# Substitutions in a minibinder against a Bacillales Rrf2 family protein

The target is an Rrf2 family protein from Bacillales.

Target sequence: MRIKSGVEQALSILVILATQSEEQPVKSDIISARLKVSPSYLKKVMRKLVVNQLIASVSGNQGGFSLARPADQITMLDILDAIEGTDPFLQVDGLIQSVFPETELAVKGEELFTEVFLEAQMSYRKTLQTVTLEAILEQTIGTSDFRLVDWNKEMGKQDILALQSVNWRNEQ

Starting binder sequence: GMTKKEKEKMLEYFLLNLYEAVKNGQEVDADDVRALLRAAKALGSKQPVQMAKFLLRKVKEKEAEEED

Structure prediction before any mutation:
Amino acid sequence: MRIKSGVEQALSILVILATQSEEQPVKSDIISARLKVSPSYLKKVMRKLVVNQLIASVSGNQGGFSLARPADQITMLDILDAIEGTDPFLQVDGLIQSVFPETELAVKGEELFTEVFLEAQMSYRKTLQTVTLEAILEQTIGTSDFRLVDWNKEMGKQDILALQSVNWRNEQ
Amino acid sequence: GMTKKEKEKMLEYFLLNLYEAVKNGQEVDADDVRALLRAAKALGSKQPVQMAKFLLRKVKEKEAEEED
């Protein structure tokens, strides 16, 4: 199941950006090297995060990426939706109605089956909606001051180049 | 102004909150759910309409039980 790797990579990118101690954006090659993902795959995930307004792209020599919103305004549901989309669990196309002998039974049956999956979807979406990126970082680190690392300095350019020679993990 | 996507996200936020209130046995005014249903229909968004209809049914069921 590949669904988890895209979401886990998004979570990891957001953690890097949320823990950046300086105002400077984090360079994409540093993110790619830290996560050991190919630059082309990273662009795919980053684009989804930019389109969904979770991260911002900054051009130029001092460019890179930063959070587009504070970490307390980014929920686990926002991250899931950015990567997986918001399509319903159960796609209903009238087929359920064809297995009941009368119209009233067909409508009722379809509604009852649909409601089971709709309620399950509402339940997990509510759970993910209540958990913010900040809440996880505060619980993990033990303090609300989680801007701990200047990622642009922490790894150094030579370390990044060495990591870029490693075989890339790829979700294709 | 807000895009359709942003309105859908806000609408789901309210629907999920009302769903949790119903699950926890809290009172939910059927008129509040009807307003969300009207908003979902006006927006043309299938899933928010389904969620609002489901919630309205649950709220009405709870109101009927309390009258007995």

All structures and binding effects described here are computed predictions, not experimental measurements.

## K9R, Y19F and M51E

The variant combining K9R, Y19F and M51E ranks better than the starting design and becomes the reference, the design on which further substitutions are made and judged. In binder helix 1, R9 keeps the lysine's salt bridge to target D78, while adding packing against target R69 and D78 and a hydrogen bond to the Q73 backbone. Binder F19 loses the tyrosine's hydrogen bond to target E119 but still lies against E119, M122 and S123. In binder helix 3, E51 retains contact with target M122 and gives up L118. The added arginine contacts may explain the gain, although no substitution is tested alone.

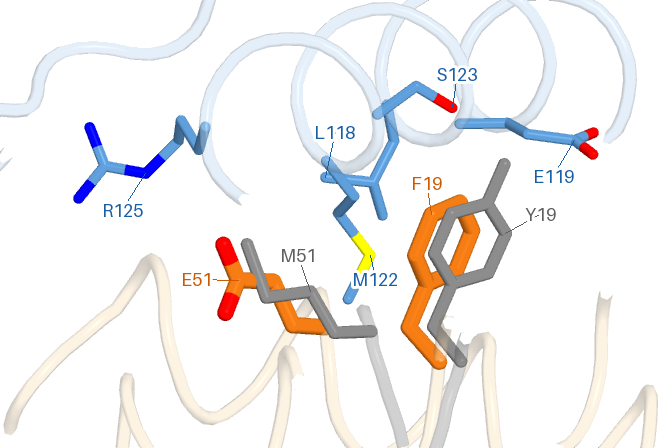
Binder Y19F and M51E near target L118, E119, M122, S123 and R125, with old side chains in gray, new ones in orange and target residues in blue. The close-ups each come from a single predicted structure, whose polar contacts are dashed; only those that persist from model to model count as bonds in the text.

## K5R, L16Y and E51L

Together, K5R, L16Y and E51L are predicted to impair binding severely, and the reference is kept. In the reference, binder K5 hydrogen-bonds to target N52, binder E51 touches target M122, and L16 in binder helix 1 sits among target M122, R125, K126 and Q129. The variant cannot be placed reliably on the target, so its contacts are unknown. Tyrosine may be too bulky for the leucine's site, but the other substitutions could also contribute.

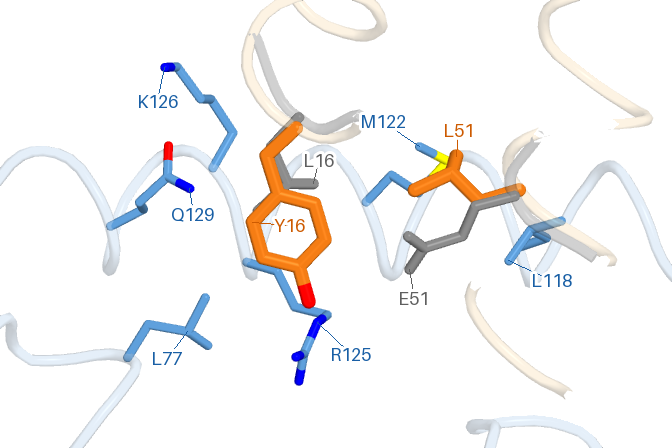
Binder L16Y and E51L, overlaid on the reference pose, with target L77, L118, M122, R125, K126 and Q129.

## E12D, E20A and Q47M

With E12D, E20A and Q47M, the design ranks about level with the reference and is not carried forward. Binder D12 preserves the salt bridge to target R125 but lies near the like-charged D81. Binder A20 still touches target K126, without the glutamate's salt bridge. In helix 3, binder M47 trades the glutamine's contact with target T86 for P88, L118 and Q121. Extra packing may offset poorer electrostatics, or each change may matter little.

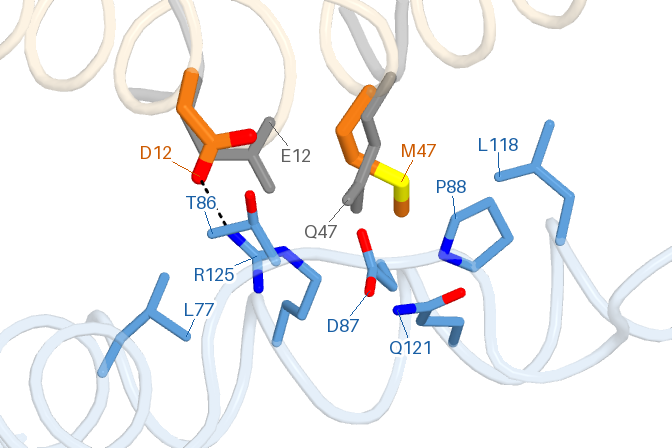
Binder Q47M and E12D with target residues including T86, P88, L118, Q121 and R125.

## N17M, K23R and R57A

The substitutions N17M, K23R and R57A leave predicted binding essentially unchanged, so the reference stands. Binder M17 only grazes target K126, to which the asparagine hydrogen-bonds, and binder A57 loses the arginine's packing and salt bridge with target E115. Meanwhile, binder R23 gains a hydrogen bond to target S123, and binder E51 pairs with target R125. These gains may compensate, and the salt bridge from position 57 appears dispensable in this combination.

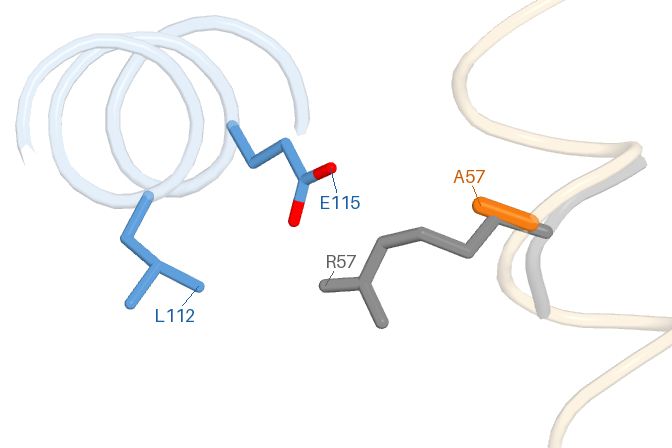
Binder R57A beside target L112 and E115.

## Q47D

Q47D alone ranks far lower than the reference and is discarded. The binder's glutamine lies against the target loop at T86, whereas the aspartate variant yields no dependable model of the complex. Target D81 and D87 make this neighborhood acidic, so repulsion of the added carboxylate is a plausible cause.

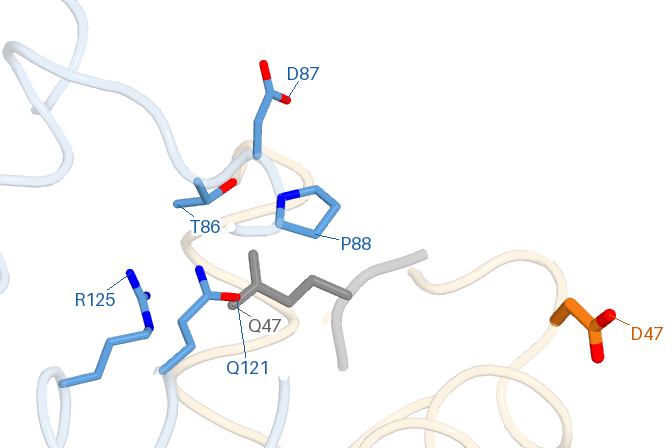
Binder Q47D, overlaid on the reference pose, with target T86, D87, P88, Q121 and R125.

## K23D, E51V and F54V

Introducing K23D, E51V and F54V is predicted to weaken binding greatly, and none is retained. In the reference, F54 in binder helix 3 spans E115, L118, E119 and M122 along a target helix. Binder E51 also meets target M122, while binder K23 only brushes target S123. The variant's placement is too uncertain to assign contacts. Short, β-branched valines probably cover this surface poorly and may destabilize helix 3, though their effects cannot be separated from that of K23D.

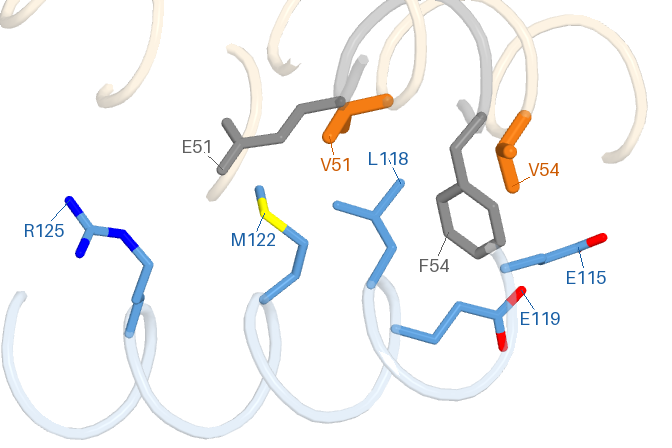
Binder F54V and E51V with target E115, L118, E119, M122 and R125.

## N17D

The single substitution N17D is predicted to improve binding and enters the reference. At this helix 1 position, a hydrogen bond to target K126 becomes a salt bridge, as a side chain of nearly the same size acquires a complementary charge. One helical turn away, binder Y13 gains hydrogen bonds to target T75 and D78 and packs against T75. The benefit may therefore reflect both the charge pair and better seating of the helix.

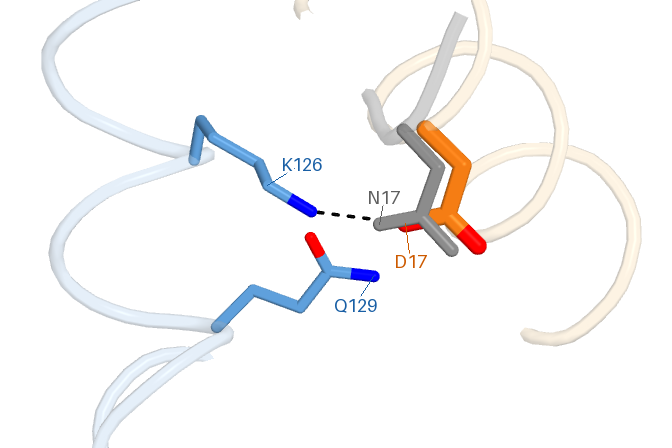
Binder N17D beside target K126 and Q129.

## E51M, F54L and R57K

The E51M, F54L and R57K variant ranks far worse and is set aside. Binder M51 reaches target L118 as well as M122, and binder K57 keeps the salt bridge to target E115, but binder L54 lacks the phenylalanine's contact with target M122. Elsewhere, binder E6, Y13 and Q47 lose interactions with target Q53, T75 and Q121, respectively. These scattered losses apparently outweigh the added packing and a new salt bridge from binder K58 to target E119.

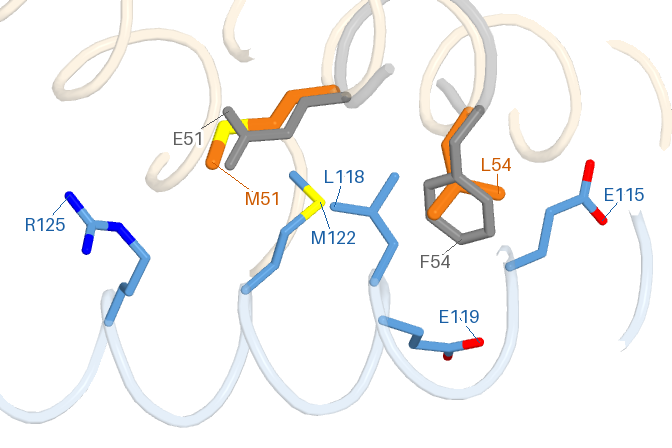
Binder F54L and E51M with target E115, L118, E119, M122 and R125.

## Y13F, Q50R and F54H

Combining Y13F, Q50R and F54H is predicted to impair binding strongly, leaving the reference in place. Without the hydroxyl, binder F13 cannot hydrogen-bond to target T75 and D78, and it packs only against Q129. Binder H54 gains a hydrogen bond to target E119 but loses M122, while binder R50 makes closer contact with target P88 than the glutamine does. The losses at positions 13 and 54 are both plausible causes.

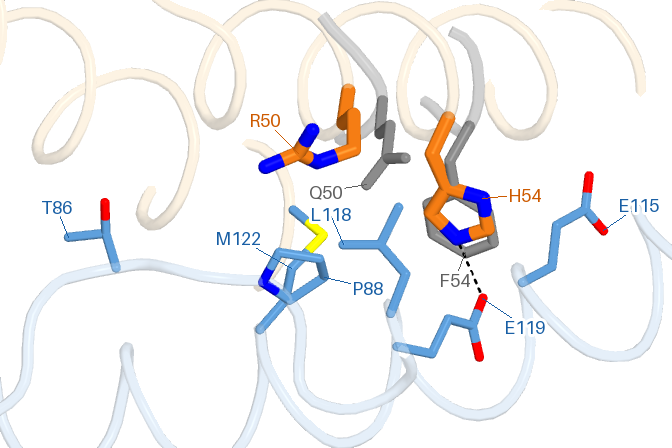
Binder F54H and Q50R with target T86, P88, E115, L118, E119 and M122.

## K58Q

On its own, K58Q ranks far lower and is not kept. Neither lysine nor glutamine at this helix 3 position contacts the target consistently in this comparison, so local contacts do not explain the result. On the other binding helix, Y13 loses its hydrogen bonds to target T75 and D78 and its packing against T75, which suggests an indirect effect on how the binder sits.

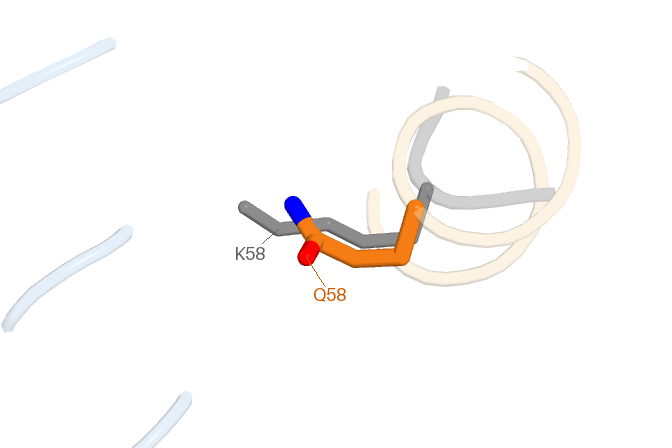
Binder K58Q, with no target residue near enough to be drawn.

## F54L

F54L by itself is predicted to weaken binding, and the reference retains phenylalanine. The binder's leucine still meets target E115, L118 and E119 but no longer reaches M122. New packing and a salt bridge between binder K58 and target E119 do not make up the difference. Histidine at position 54 also misses M122, supporting the inference that the phenyl ring is valuable for covering this methionine.

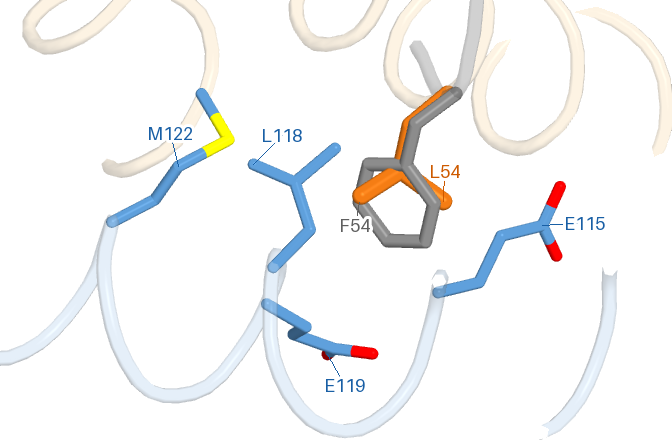
Binder F54L against target E115, L118, E119 and M122.

## R57K

The R57K variant ranks about the same as the reference and does not replace it. Lysine reproduces the binder arginine's packing and salt bridge with target E115, although binder Q47 loses its hydrogen bond to target Q121. Either cation seems adequate. The large drop with E51M, F54L and R57K thus more likely arises from F54L together with E51M, or from the combination as a whole.

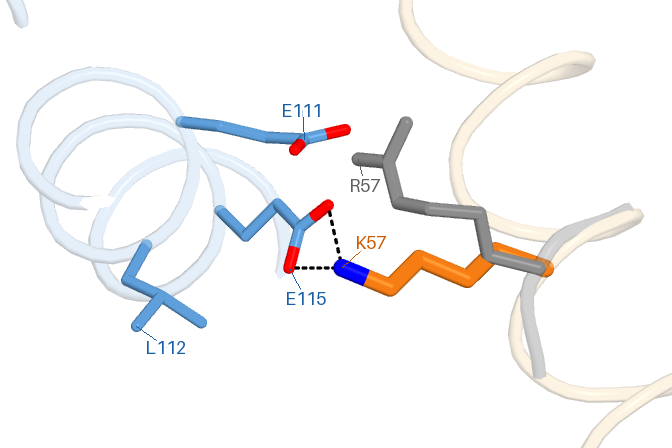
Binder R57K beside target E111, L112 and E115.

## E12T, S45N and Q47R

E12T, S45N and Q47R are jointly predicted to strengthen binding, and this variant becomes the reference. Binder Q47 contacts target P88 and Q121. The longer R47 forms a salt bridge with target D81, hydrogen-bonds to the backbone of G85 and D87, and lies along T86, D87, P88, Q121 and the like-charged R125. Binder T12 gives up the salt bridge to target R125, but binder E51 now pairs with that arginine and hydrogen-bonds to target Q121. N45, in a binder loop, makes no persistent contact, like the serine it replaces. R47 is not isolated here, but its contacts and the Q47D result suggest that this acidic site favors a cation.

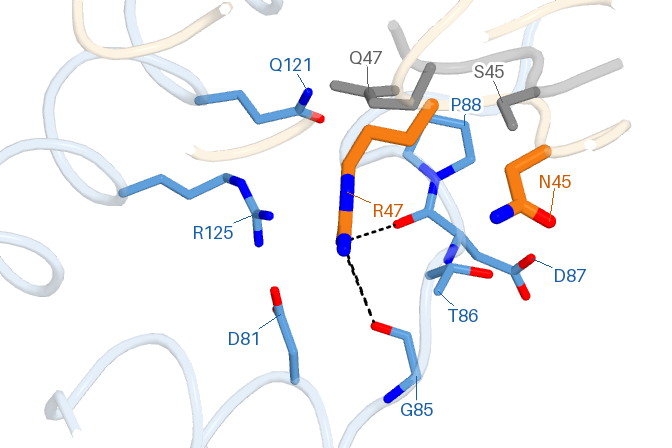
Binder Q47R and S45N with target D81, G85, T86, D87, P88, Q121 and R125.

## Y13S, D17S and K23T

The design carrying Y13S, D17S and K23T ranks worse and is dropped. Binder S13 loses the tyrosine's hydrogen bonds to target T75 and D78 and scarcely reaches Q129. Binder S17 loses the aspartate's salt bridge to target K126 and hydrogen bond to Q129, while binder T23 sheds only a marginal contact with target S123. The serines are probably too short for these partners, and a salt bridge from binder E20 to target K126 appears insufficient compensation.

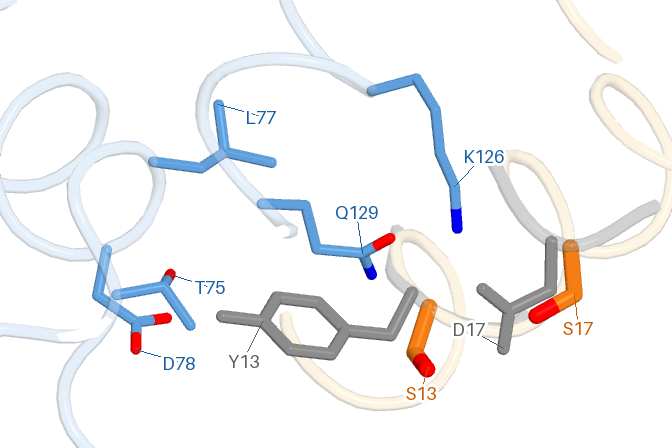
Binder Y13S and D17S with target T75, L77, D78, K126 and Q129.

## R9W, K46T and K58H

R9W, K46T and K58H together are predicted to weaken binding sharply, so the reference is unchanged. There, binder R9 engages target R69, Q73 and D78, binder K46 rests on target P88, and binder K58 forms a salt bridge with target E115. No reliable arrangement emerges for the variant. Tryptophan cannot replace the arginine's charge pair with D78, but every substitution here removes a positive charge, and the cause remains unresolved.

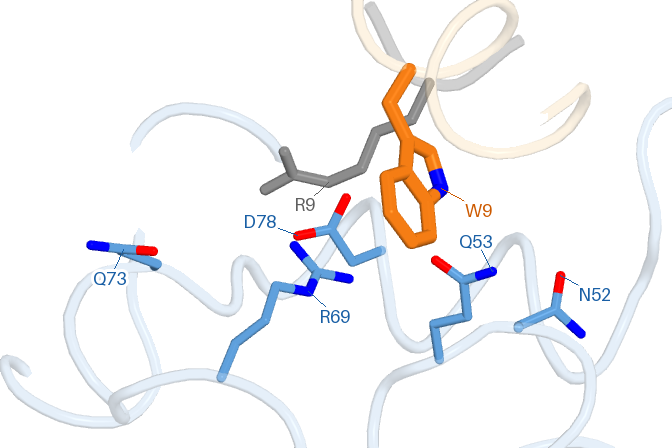
Binder R9W with target N52, Q53, R69, Q73 and D78.

## L11V, F14S and R57K

With L11V, F14S and R57K, the variant ranks higher and is adopted as the reference. Positions 11 and 14 in binder helix 1 have no stable target contact before or after substitution. Binder K57 keeps the salt bridge to target E115 and adds one to E111, while binder K58 loses its pairing with E115. Binder Y13 gains packing against target L77. Because R57K alone is neutral in an earlier reference, the gain may depend on the helix 1 substitutions or on the changed background.

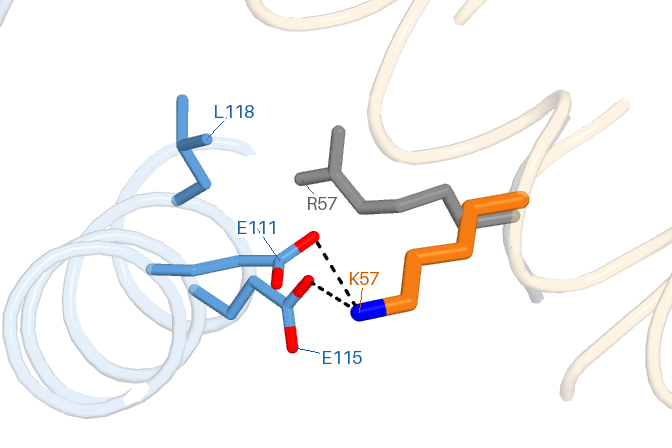
Binder R57K beside target E111, E115 and L118.

## Final design and what the target favors

This last reference is the best design overall and ranks far better than the start, with a confidently predicted interface. It carries K9R, L11V, E12T, F14S, N17D, Y19F, S45N, Q47R, M51E and R57K.

Final binder sequence: GMTKKEKERMVTYSLLDLFEAVKNGQEVDADDVRALLRAAKALGNKRPVQEAKFLLKKVKEKEAEEED

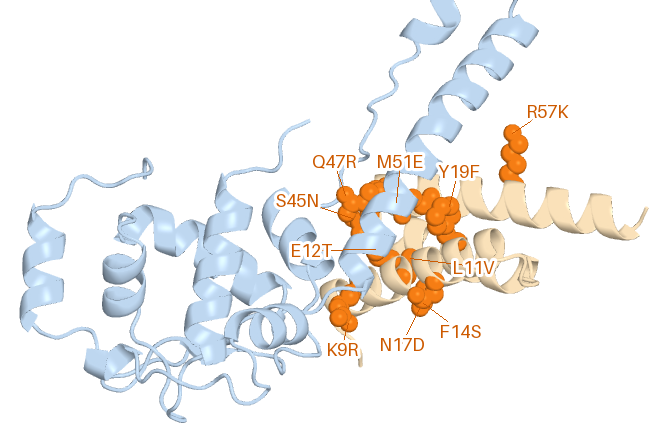
The final complex, with the target in pale blue, the binder in pale orange and side chains that differ from the start as orange spheres.

The predictions favor a binder whose helices 1 and 3 surround target M122 with the nonpolar side chains L16, F19 and F54, bordered by complementary polar groups. On helix 1, they favor arginine at 9 for target D78, tyrosine at 13 for target T75 and D78, and aspartate at 17 for target K126. On helix 3, they favor arginine at 47 for target D81 and the adjacent loop, glutamate at 51 for target Q121 and R125, and either lysine or arginine at 57 near target E115. Binder D17 and F54 have direct support from single substitutions, whereas most other preferences are inferred from combinations and contacts.

The predictions disfavor aspartate at binder position 47, leucine at 54 and, for unclear reasons, glutamine at 58. More tentatively, they argue against bulky aromatics at 9 or 16, loss of the tyrosine at 13, nonpolar residues at 51, and valine or histidine at 54.